The target was Se29, a protein from an Alphabaculovirus; the sequence used may be just one domain of it. The binding site was largely helical, mixing hydrophobic and charged side chains.

Target sequence: MNDVVEALTLAQIFTSLRLYHRAISCYNLAVHFFNLLKAHKQLDGSIIKMIDEKILKCVKKCQKLKNTIFINQSTKHYNQSTKQIFTLL

Starting nanobody (VHH) sequence: QVQLVESGGGSVQAGGSLRLSCAASGSSSSMYMNGWFRQAPGKEREGVAALTRSKGTTYYADSVKGRFTVSLDNAKNTVYLQMNSLKPEDTALYYCAAFAANRGATHFFGFEDYWGQGTQVTVSA

Modelled complex:
């Protein structure tokens, strides 16, 4: 239980620090621990559904972070290309 | 419940230093992490530094790495942010935060966050 809470807390803190790759790694780790919990515990259906909903939220957060990385890389590349054009002119 | 009170803010010239303090009082179930955050006018709040209580591991935003140091004095229950080589871009309202694990059976996947009111840091050119 502490492993999931720790991974989720770190993911949120890394996101706030703009350390997006580390945040993604922590969300993936949280998903791993959620899956271990489902695999190694006899849980009723309502708890399994709650875990599945939390897994989905982690996956969605990972997708958002990957989009943010992609946008930041695209913006950086555009700005460098614009600067190079002006320098050559 | 945990109450956080920041202090140590003020005005300095670029290149100067400030030390922020975050004194914690009250009780909590299990405080796991402390963090410093900042918000400049018209901008989103951003994380500055964080510290885990279990291992004392520290994390920093790239923009402050090498200039800022977060630390904890357990005896005083106080978290510090030492800010060196300050830049005008560091001007913001600085908040401390504490993160505690929720230990209830139905809430073991969640945590509670506590926030101070903030202390102003102004860095002039």
């Amino acid at each position: 239980m502490n492993d999931v809470v720790e991974a989720l807390t770190l993911a949120q803190i890394f996101t706030s620090l703009r350390l997006y790759h580390r945040a993604i790694s922590c969300y993936n780790l949280a998903v791993h621990f959620f899956n271990l919990l489902k695999a190694h515990k006899q849980l009723d259906g309502s708890i399994i559904k709650m875990i599945d909903e939390k897994i989905l939220k982690c996956v969605k957060k990972c997708q958002k972070l990957k989009n943010t990385i992609f946008i930041n890389q695209s913006t950086k590349h555009y700005n460098q290309s614009t600067k190079q054009i002006f320098t050559l002119l | 419940q945990v109450q956080l009170v920041e202090s140590g803010g003020g005005s300095v010239q670029a290149g100067g230093s400030l030390r922020l303090s975050c004194a914690a009082s009250g009780s909590s179930s299990s405080m796991y992490m402390n963090g410093w955050f900042r918000q400049a006018p018209g901008k989103e709040r951003e994380g500055v530094a964080a510290l885990t209580r279990s291992k004392g591991t520290t994390y920093y935003a790239d923009s402050v790495k090498g200039r800022f140091t977060v630390s904890l004095d357990n005896a005083k229950n106080t978290v510090y942010l030492q800010m060196n080589s300050l830049k005008p871009e560091d001007t913001a309202l600085y908040y401390c935060a504490a993160f505690a694990a929720n230990r209830g059976a139905t809430h073991f996947f969640g945590f509670e966050d506590y926030w101070g009111q903030g202390t102003q840091v102004t860095v002039s050119a």

Residues were numbered sequentially along each chain, without an antibody scheme. Mutated positions always belonged to the binder, and the residues they contacted to the target. Initially, the binder's CDR1 lay against target Glu6, Thr9, Leu10 and Ile13, CDR2 met Phe14, and CDR3 reached across to Phe34, Leu37, Ile51 and Lys54. Nothing was measured in a laboratory: all structures and effects were computed.

The first mutant carried tyrosine in place of Phe99, which had packed against Thr9 and Ile13, and aspartate in place of Gly110, which had grazed Val5. This CDR3 pair was favored by the calculation and became the current lead. Tyr99 met Gln12 and hydrogen-bonded to Ser16, while Asp110 formed a salt bridge with Lys54. Either polar contact may have offset a lost salt bridge between framework Glu46 and target Arg18.

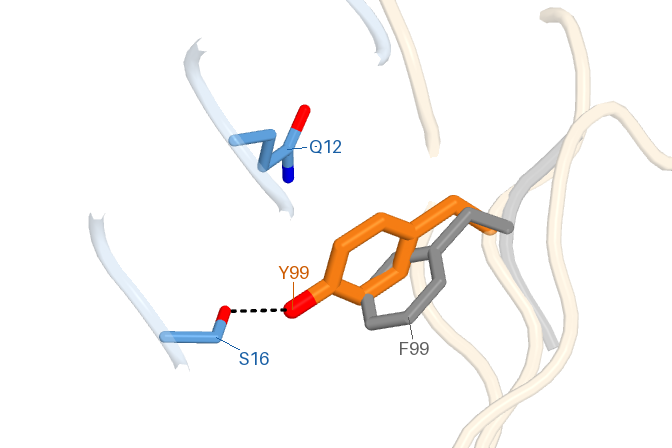
Tyrosine in place of Phe99 near Gln12 and Ser16, with the old binder overlaid on the new pose (old side chain gray, new orange, target blue). Only one of the repeated predictions is pictured each time, with dashes for its possible hydrogen bonds; the text counts only contacts that most of the models share.

Asparagine was next put in place of Phe109, which contacted Val4, Val5 and Phe34, with threonine in place of Asp110, the partner of Lys54. The calculation strongly disfavored this mutant. Asn109 made only a backbone hydrogen bond to Lys54, and Thr110 had no lasting contact. Losing hydrophobic packing and a charge pair together probably accounted for the drop.

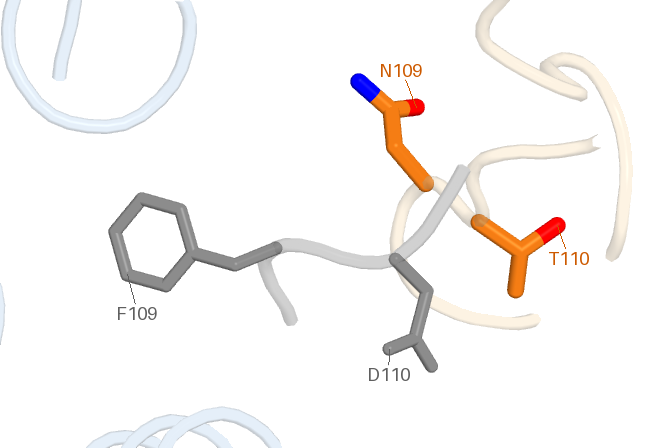
Asparagine in place of Phe109 and threonine in place of Asp110, with the old binder overlaid and no target residue near enough to draw.

Another mutant had tryptophan in place of Phe108, which touched Met50 and made a backbone hydrogen bond to Lys54, and arginine in place of the salt-bridging Asp110. A large destabilization was predicted, and no reliable binding mode emerged. Arginine may have been repelled by Lys54, although the bulkier tryptophan could also have interfered.

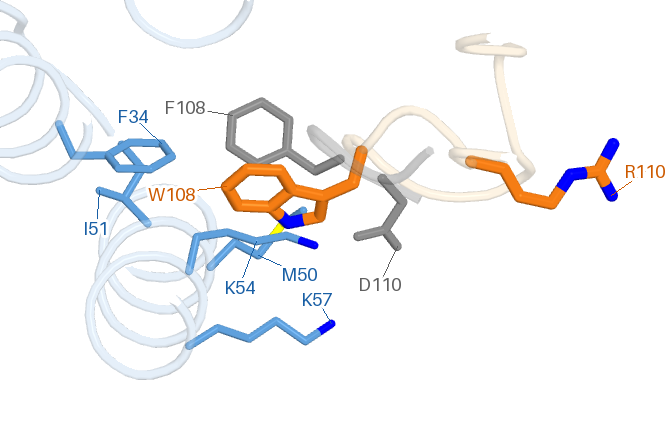
Tryptophan in place of Phe108 and arginine in place of Asp110, overlaid on the earlier pose near Phe34, Met50 and Lys54.

Three CDR3 mutations were then combined: asparagine in place of Tyr99 (contacting Gln12 and Ser16), tyrosine in place of Phe108 (Met50 and Lys54), and isoleucine in place of Phe111 (Leu8). They were disfavored by the calculation. Asn99 only brushed Thr9 and Gln12, Tyr108 disengaged, and Ile111 moved to Val5. Weaker contact at 99 and 108 was a plausible cause.

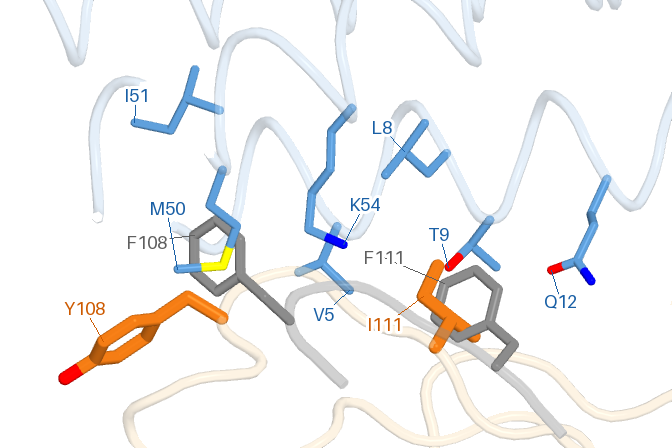
Isoleucine in place of Phe111 and tyrosine in place of Phe108, near Val5, Leu8 and Met50.

Phenylalanine in place of Tyr59, a CDR2 residue lying on Leu10, Ile13 and Phe14, was paired with tyrosine in place of Phe111, which touched Leu8. Predicted stability was essentially unchanged, and the current lead was kept. Phe59 still covered Leu10 and Phe14, and Tyr111 hydrogen-bonded to Gln12, suggesting that the hydroxyl at 59 was dispensable.

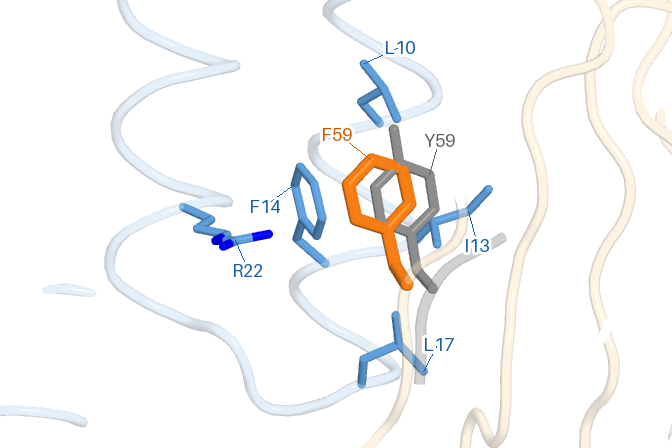
Phenylalanine in place of Tyr59, beside Leu10, Ile13 and Phe14.

Aspartate in place of Tyr59 came with leucine in place of Phe109; the original rings had covered the Leu10–Phe14 patch and Val4, Val5 and Phe34, respectively. The pair was predicted to destabilize the complex severely, leaving its arrangement uncertain. A carboxylate against hydrophobic side chains would be costly, though the leucine's share could not be separated.

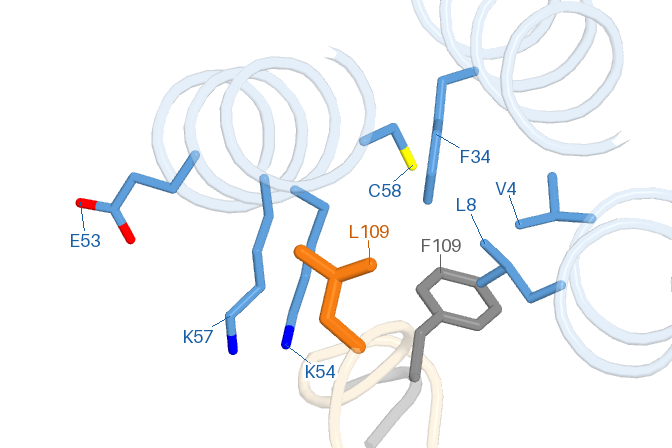
Leucine in place of Phe109, overlaid on the earlier pose near Val4, Leu8 and Phe34.

The following mutant had isoleucine in place of Met31, a CDR1 residue without stable contacts, and arginine in place of Ser54, a CDR2 residue hydrogen-bonded to Glu6. The calculation favored it, making it the current lead. Arg54 formed a salt bridge with Glu6, and binder Tyr32 and Met33 gained contacts with Thr9 and Leu10. Ile31 stayed off the target, so the charge pair was the likelier contributor.

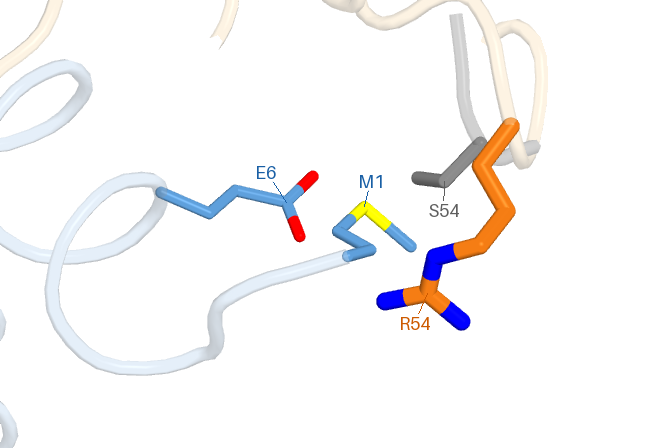
Arginine in place of Ser54 near Met1 and Glu6, with the old binder overlaid on the new pose.

Tyrosine in place of Arg54, the partner of Glu6, was tested with glycine in place of Tyr59, which rested on Phe14. Both together were heavily disfavored by the calculation, which found no dependable pose. Tyrosine could not supply the positive charge, and glycine offered no side chain to cover Phe14.

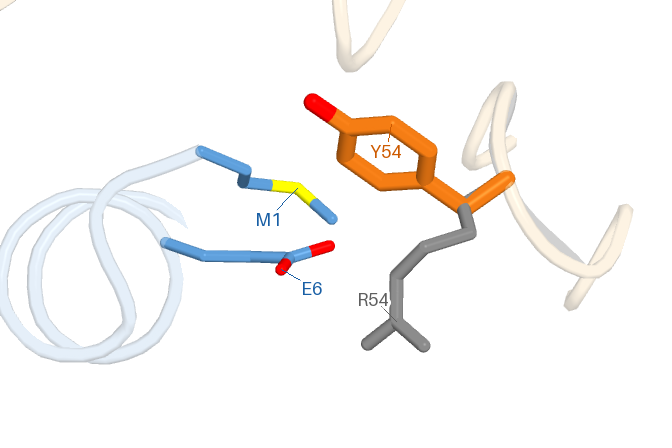
Tyrosine in place of Arg54, overlaid on the earlier pose near Met1 and Glu6.

Glutamine was then tried in place of Tyr59, still on Phe14, with leucine in place of Phe109, now against Phe34, Leu37, Ile51 and Lys54. The calculation was indifferent, and neither mutation was retained. Gln59 packed on Phe14 and hydrogen-bonded to Arg22, while Leu109 kept most of the hydrophobic contacts. Neither position seemed to require a ring here, which cast suspicion on Asp59 in the earlier leucine mutant.

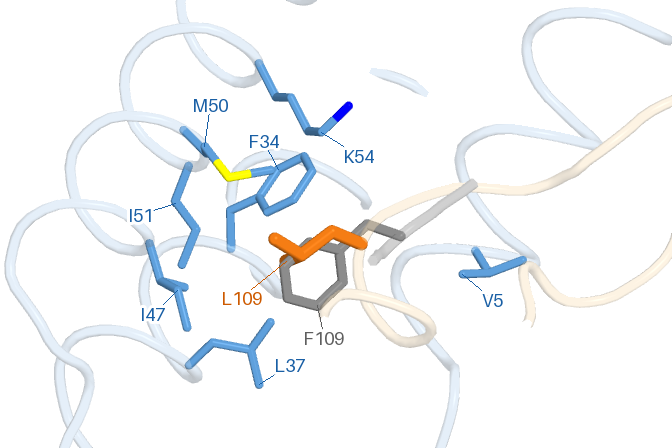
Leucine in place of Phe109, among Phe34, Leu37, Ile51 and Lys54.

The contacts with Glu6 and Phe14 were varied again, with glutamine in place of Arg54 and leucine in place of Tyr59. Marked destabilization was predicted, with no trustworthy pose. Losing the salt bridge may have contributed, but earlier leads had managed with serine at 54, so the size of the effect remained unexplained.

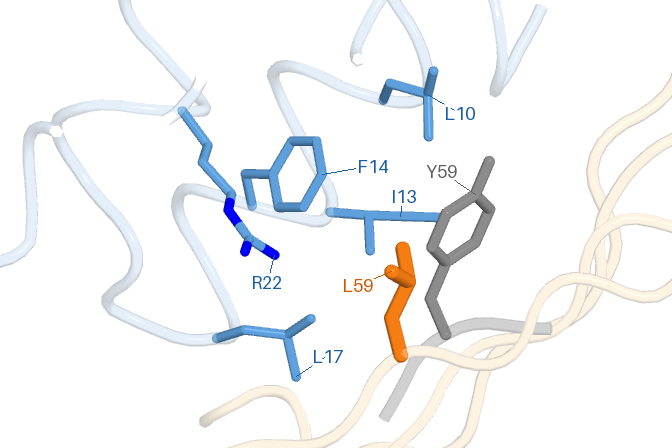
Leucine in place of Tyr59, near Leu10, Phe14 and Arg22.

In CDR1, phenylalanine was put in place of Tyr32, which packed on Val5, Glu6 and Thr9 and hydrogen-bonded to the latter, and isoleucine in place of Met33, which touched Thr9, Leu10 and Ile13. This mutant was predicted to stabilize the complex and became the current lead. Both residues kept their packing partners despite the lost hydrogen bond, and binder Tyr59 reached Arg22. More hydrophobic, less flexible side chains may have suited this helix face.

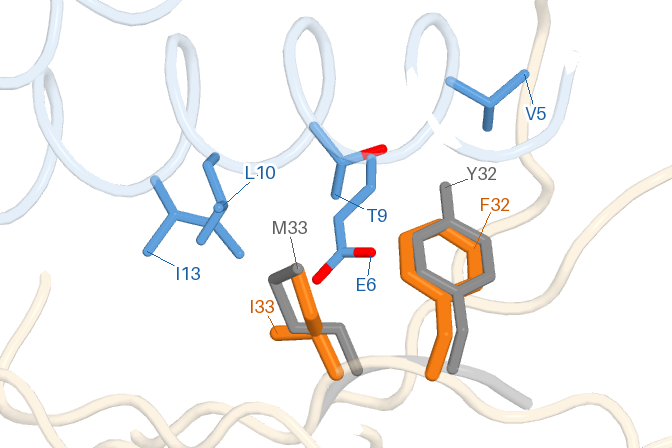
Isoleucine in place of Met33 and phenylalanine in place of Tyr32, along Val5, Glu6, Thr9, Leu10 and Ile13.

Glutamate in place of Ile33 (on Thr9, Leu10 and Ile13) was combined with phenylalanine in place of Tyr59 (on Phe14 and Arg22). The calculation disfavored this by a wide margin. Glu33 lost Leu10, and binder Phe32 lost Glu6 and Thr9. Phe59 packed on Leu10, Ile13 and Phe14 and had been tolerated before, implicating the charge placed on a hydrophobic surface.

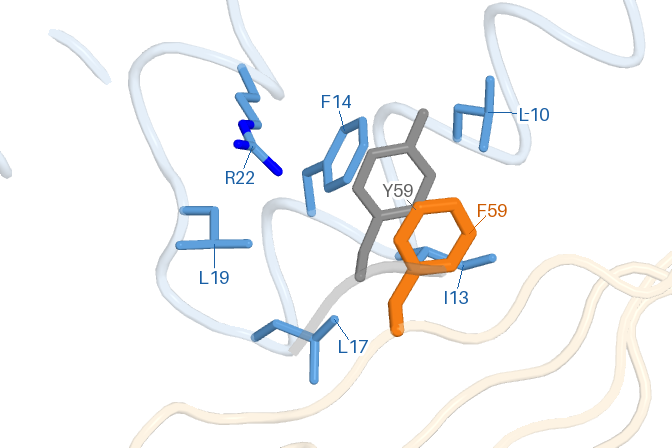
Phenylalanine in place of Tyr59, near Leu10, Ile13, Phe14 and Arg22.

A triple mutant carried glutamine in place of Tyr99 (on Thr9 and Ile13), methionine in place of Phe109 (in a patch including Phe34, Leu37 and Met50), and leucine in place of Phe111 (on Thr9 and Gln12). It was predicted to destabilize the complex greatly. Gln99 hydrogen-bonded to Thr9 and Gln12, but Met109 and Leu111 merely skimmed the surface. The new bonds apparently could not repay the lost packing.

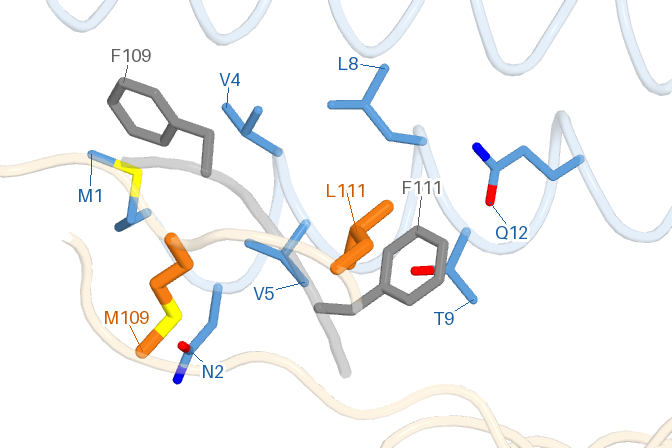
Methionine in place of Phe109 and leucine in place of Phe111, near Val5, Leu8, Thr9 and Gln12.

Next came tyrosine in place of Phe32 and proline in place of Ile33, both on the helix around Thr9, plus leucine in place of Phe109, at the Phe34 patch. The mutant was strongly disfavored by the calculation and could not be placed reliably. Tyr32 and Leu109 had each been tolerated previously, pointing to proline, which may have distorted the CDR1 backbone.

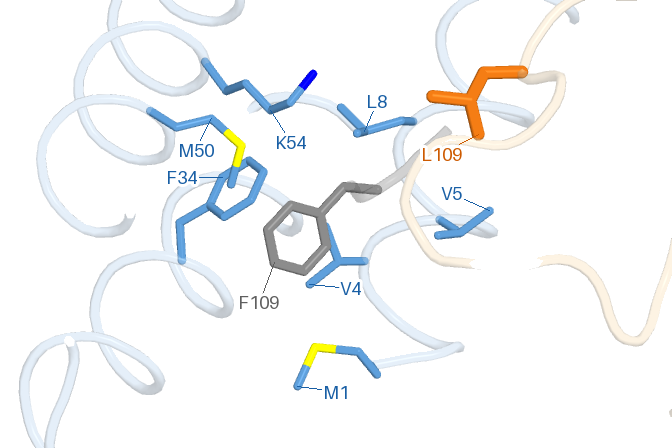
Leucine in place of Phe109, overlaid on the earlier pose near Val4, Phe34 and Met50.

Arginine in place of Thr52, a CDR2 residue grazing Glu6 and Leu10, accompanied glutamine in place of Tyr99, on Thr9 and Ile13. The prediction was a steep loss of stability. Yet Arg52 formed a salt bridge with Glu6 and packed on Leu10, and Gln99 kept its partners. Although the binder's Phe32 lost Glu6 and its Tyr59 lost Arg22, the contacts did not readily explain the result.

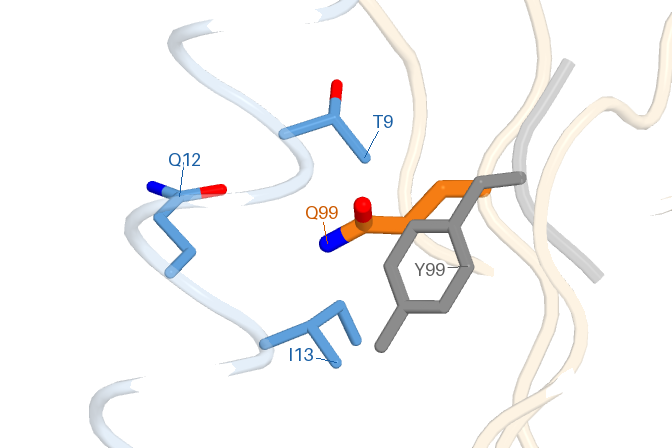
Glutamine in place of Tyr99, near Thr9, Gln12 and Ile13.

Within CDR3, tyrosine was placed at the non-contacting Ala101, with proline in place of both Phe108 (on Met50) and Phe111 (on Thr9 and Gln12). The calculation favored this mutant, which became the current lead. Tyr101 packed on Asn2 and Val5, Pro108 on Met1 and Met50, and Pro111 on Val5 and Thr9. The added ring, a stiffer loop, or both may have helped.

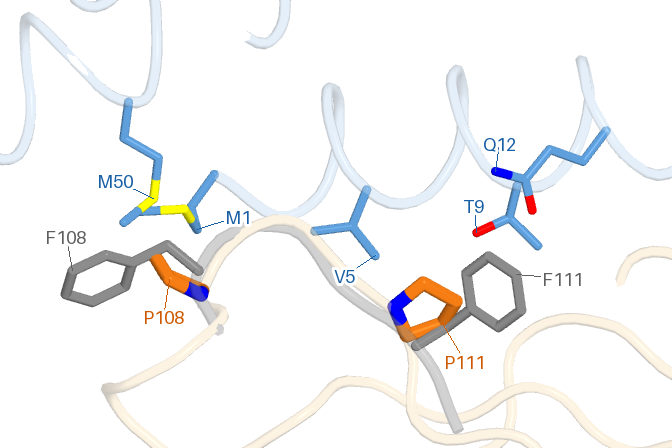
Proline in place of Phe108 and Phe111, near Met1, Val5, Thr9 and Met50.

Isoleucine in place of Phe109 (on Met1, Phe34, Leu37, Met50 and Ile51) was joined by tyrosine in place of Pro111 (on Val5 and Thr9). These mutations were predicted to destabilize the complex. Tyr111 hydrogen-bonded to Gln12, but Ile109 reached only Phe34, Met50 and Lys54. A less completely filled patch or a looser loop could have been responsible.

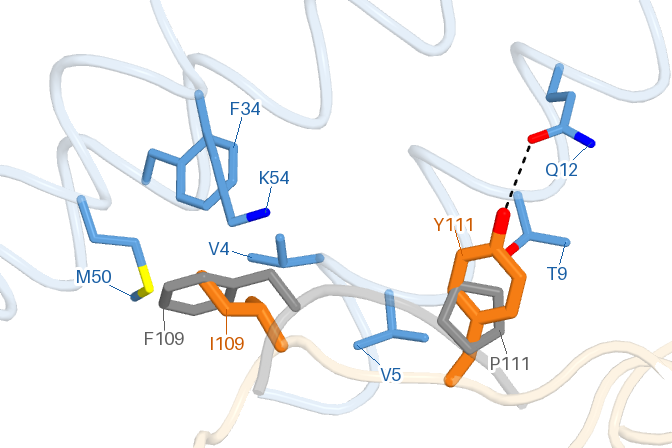
Isoleucine in place of Phe109 and tyrosine in place of Pro111, near Val5, Gln12, Phe34 and Met50.

Phenylalanine in place of Ile33 (on Thr9, Leu10 and Ile13) was tested with histidine in place of Phe109, at the Phe34 patch. The calculation sharply disfavored the pair. Phe33 kept those contacts and added Glu6, whereas His109 left the patch and only brushed Val5, suggesting that a polar ring suited it poorly.

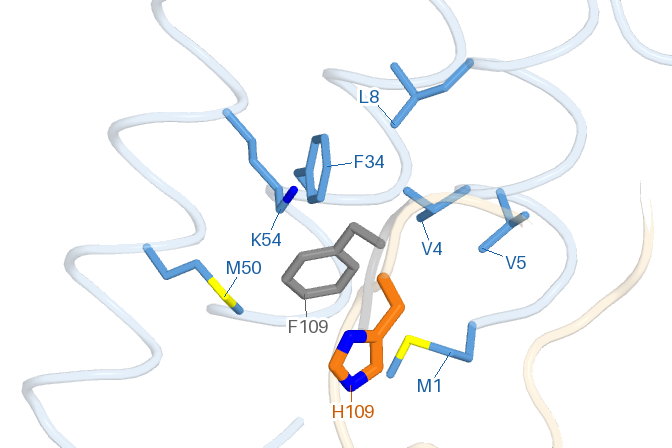
Histidine in place of Phe109, near Val5, Phe34 and Met50.

The best design was therefore the lead that introduced Tyr101, Pro108 and Pro111, retaining Ile31, Phe32, Ile33, Arg54, Tyr99 and Asp110. It was greatly favored over the starting nanobody, and its interface was predicted with confidence.

Final sequence: QVQLVESGGGSVQAGGSLRLSCAASGSSSSIFINGWFRQAPGKEREGVAALTRRKGTTYYADSVKGRFTVSLDNAKNTVYLQMNSLKPEDTALYYCAAYAYNRGATHPFDPEDYWGQGTQVTVSA

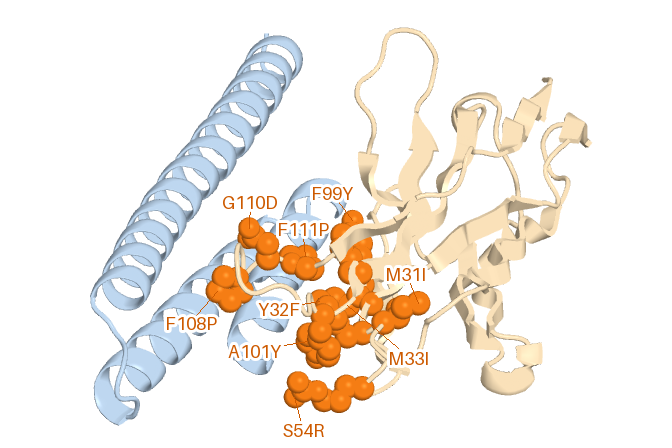
The final complex, with the target pale blue, the binder pale orange, and side chains differing from the start as orange spheres.

Overall, the predictions favored hydrophobic packing flanked by complementary charges, although mutations were always tested in combination. The binder's Phe32, Ile33 and Tyr99 covered the target helix from Val5 to Ile13, with Tyr101 and Pro111 adding packing around Val5. Pro108 met Met50, and Phe109 filled the patch around Phe34, Leu37 and Ile51, where leucine was the only substitute seen in a tolerated mutant. Positive charge at binder position 54 matched target Asp3 and Glu6, and negative charge at 110 matched target Lys54. Position 59 accepted tyrosine, phenylalanine or glutamine against Phe14, while framework Gly47 kept a backbone hydrogen bond with Ser16. The predictions argued against acidic residues at 33 or 59, proline at 33, small or amide side chains at 99, polar residues at 109, and removing either salt bridge.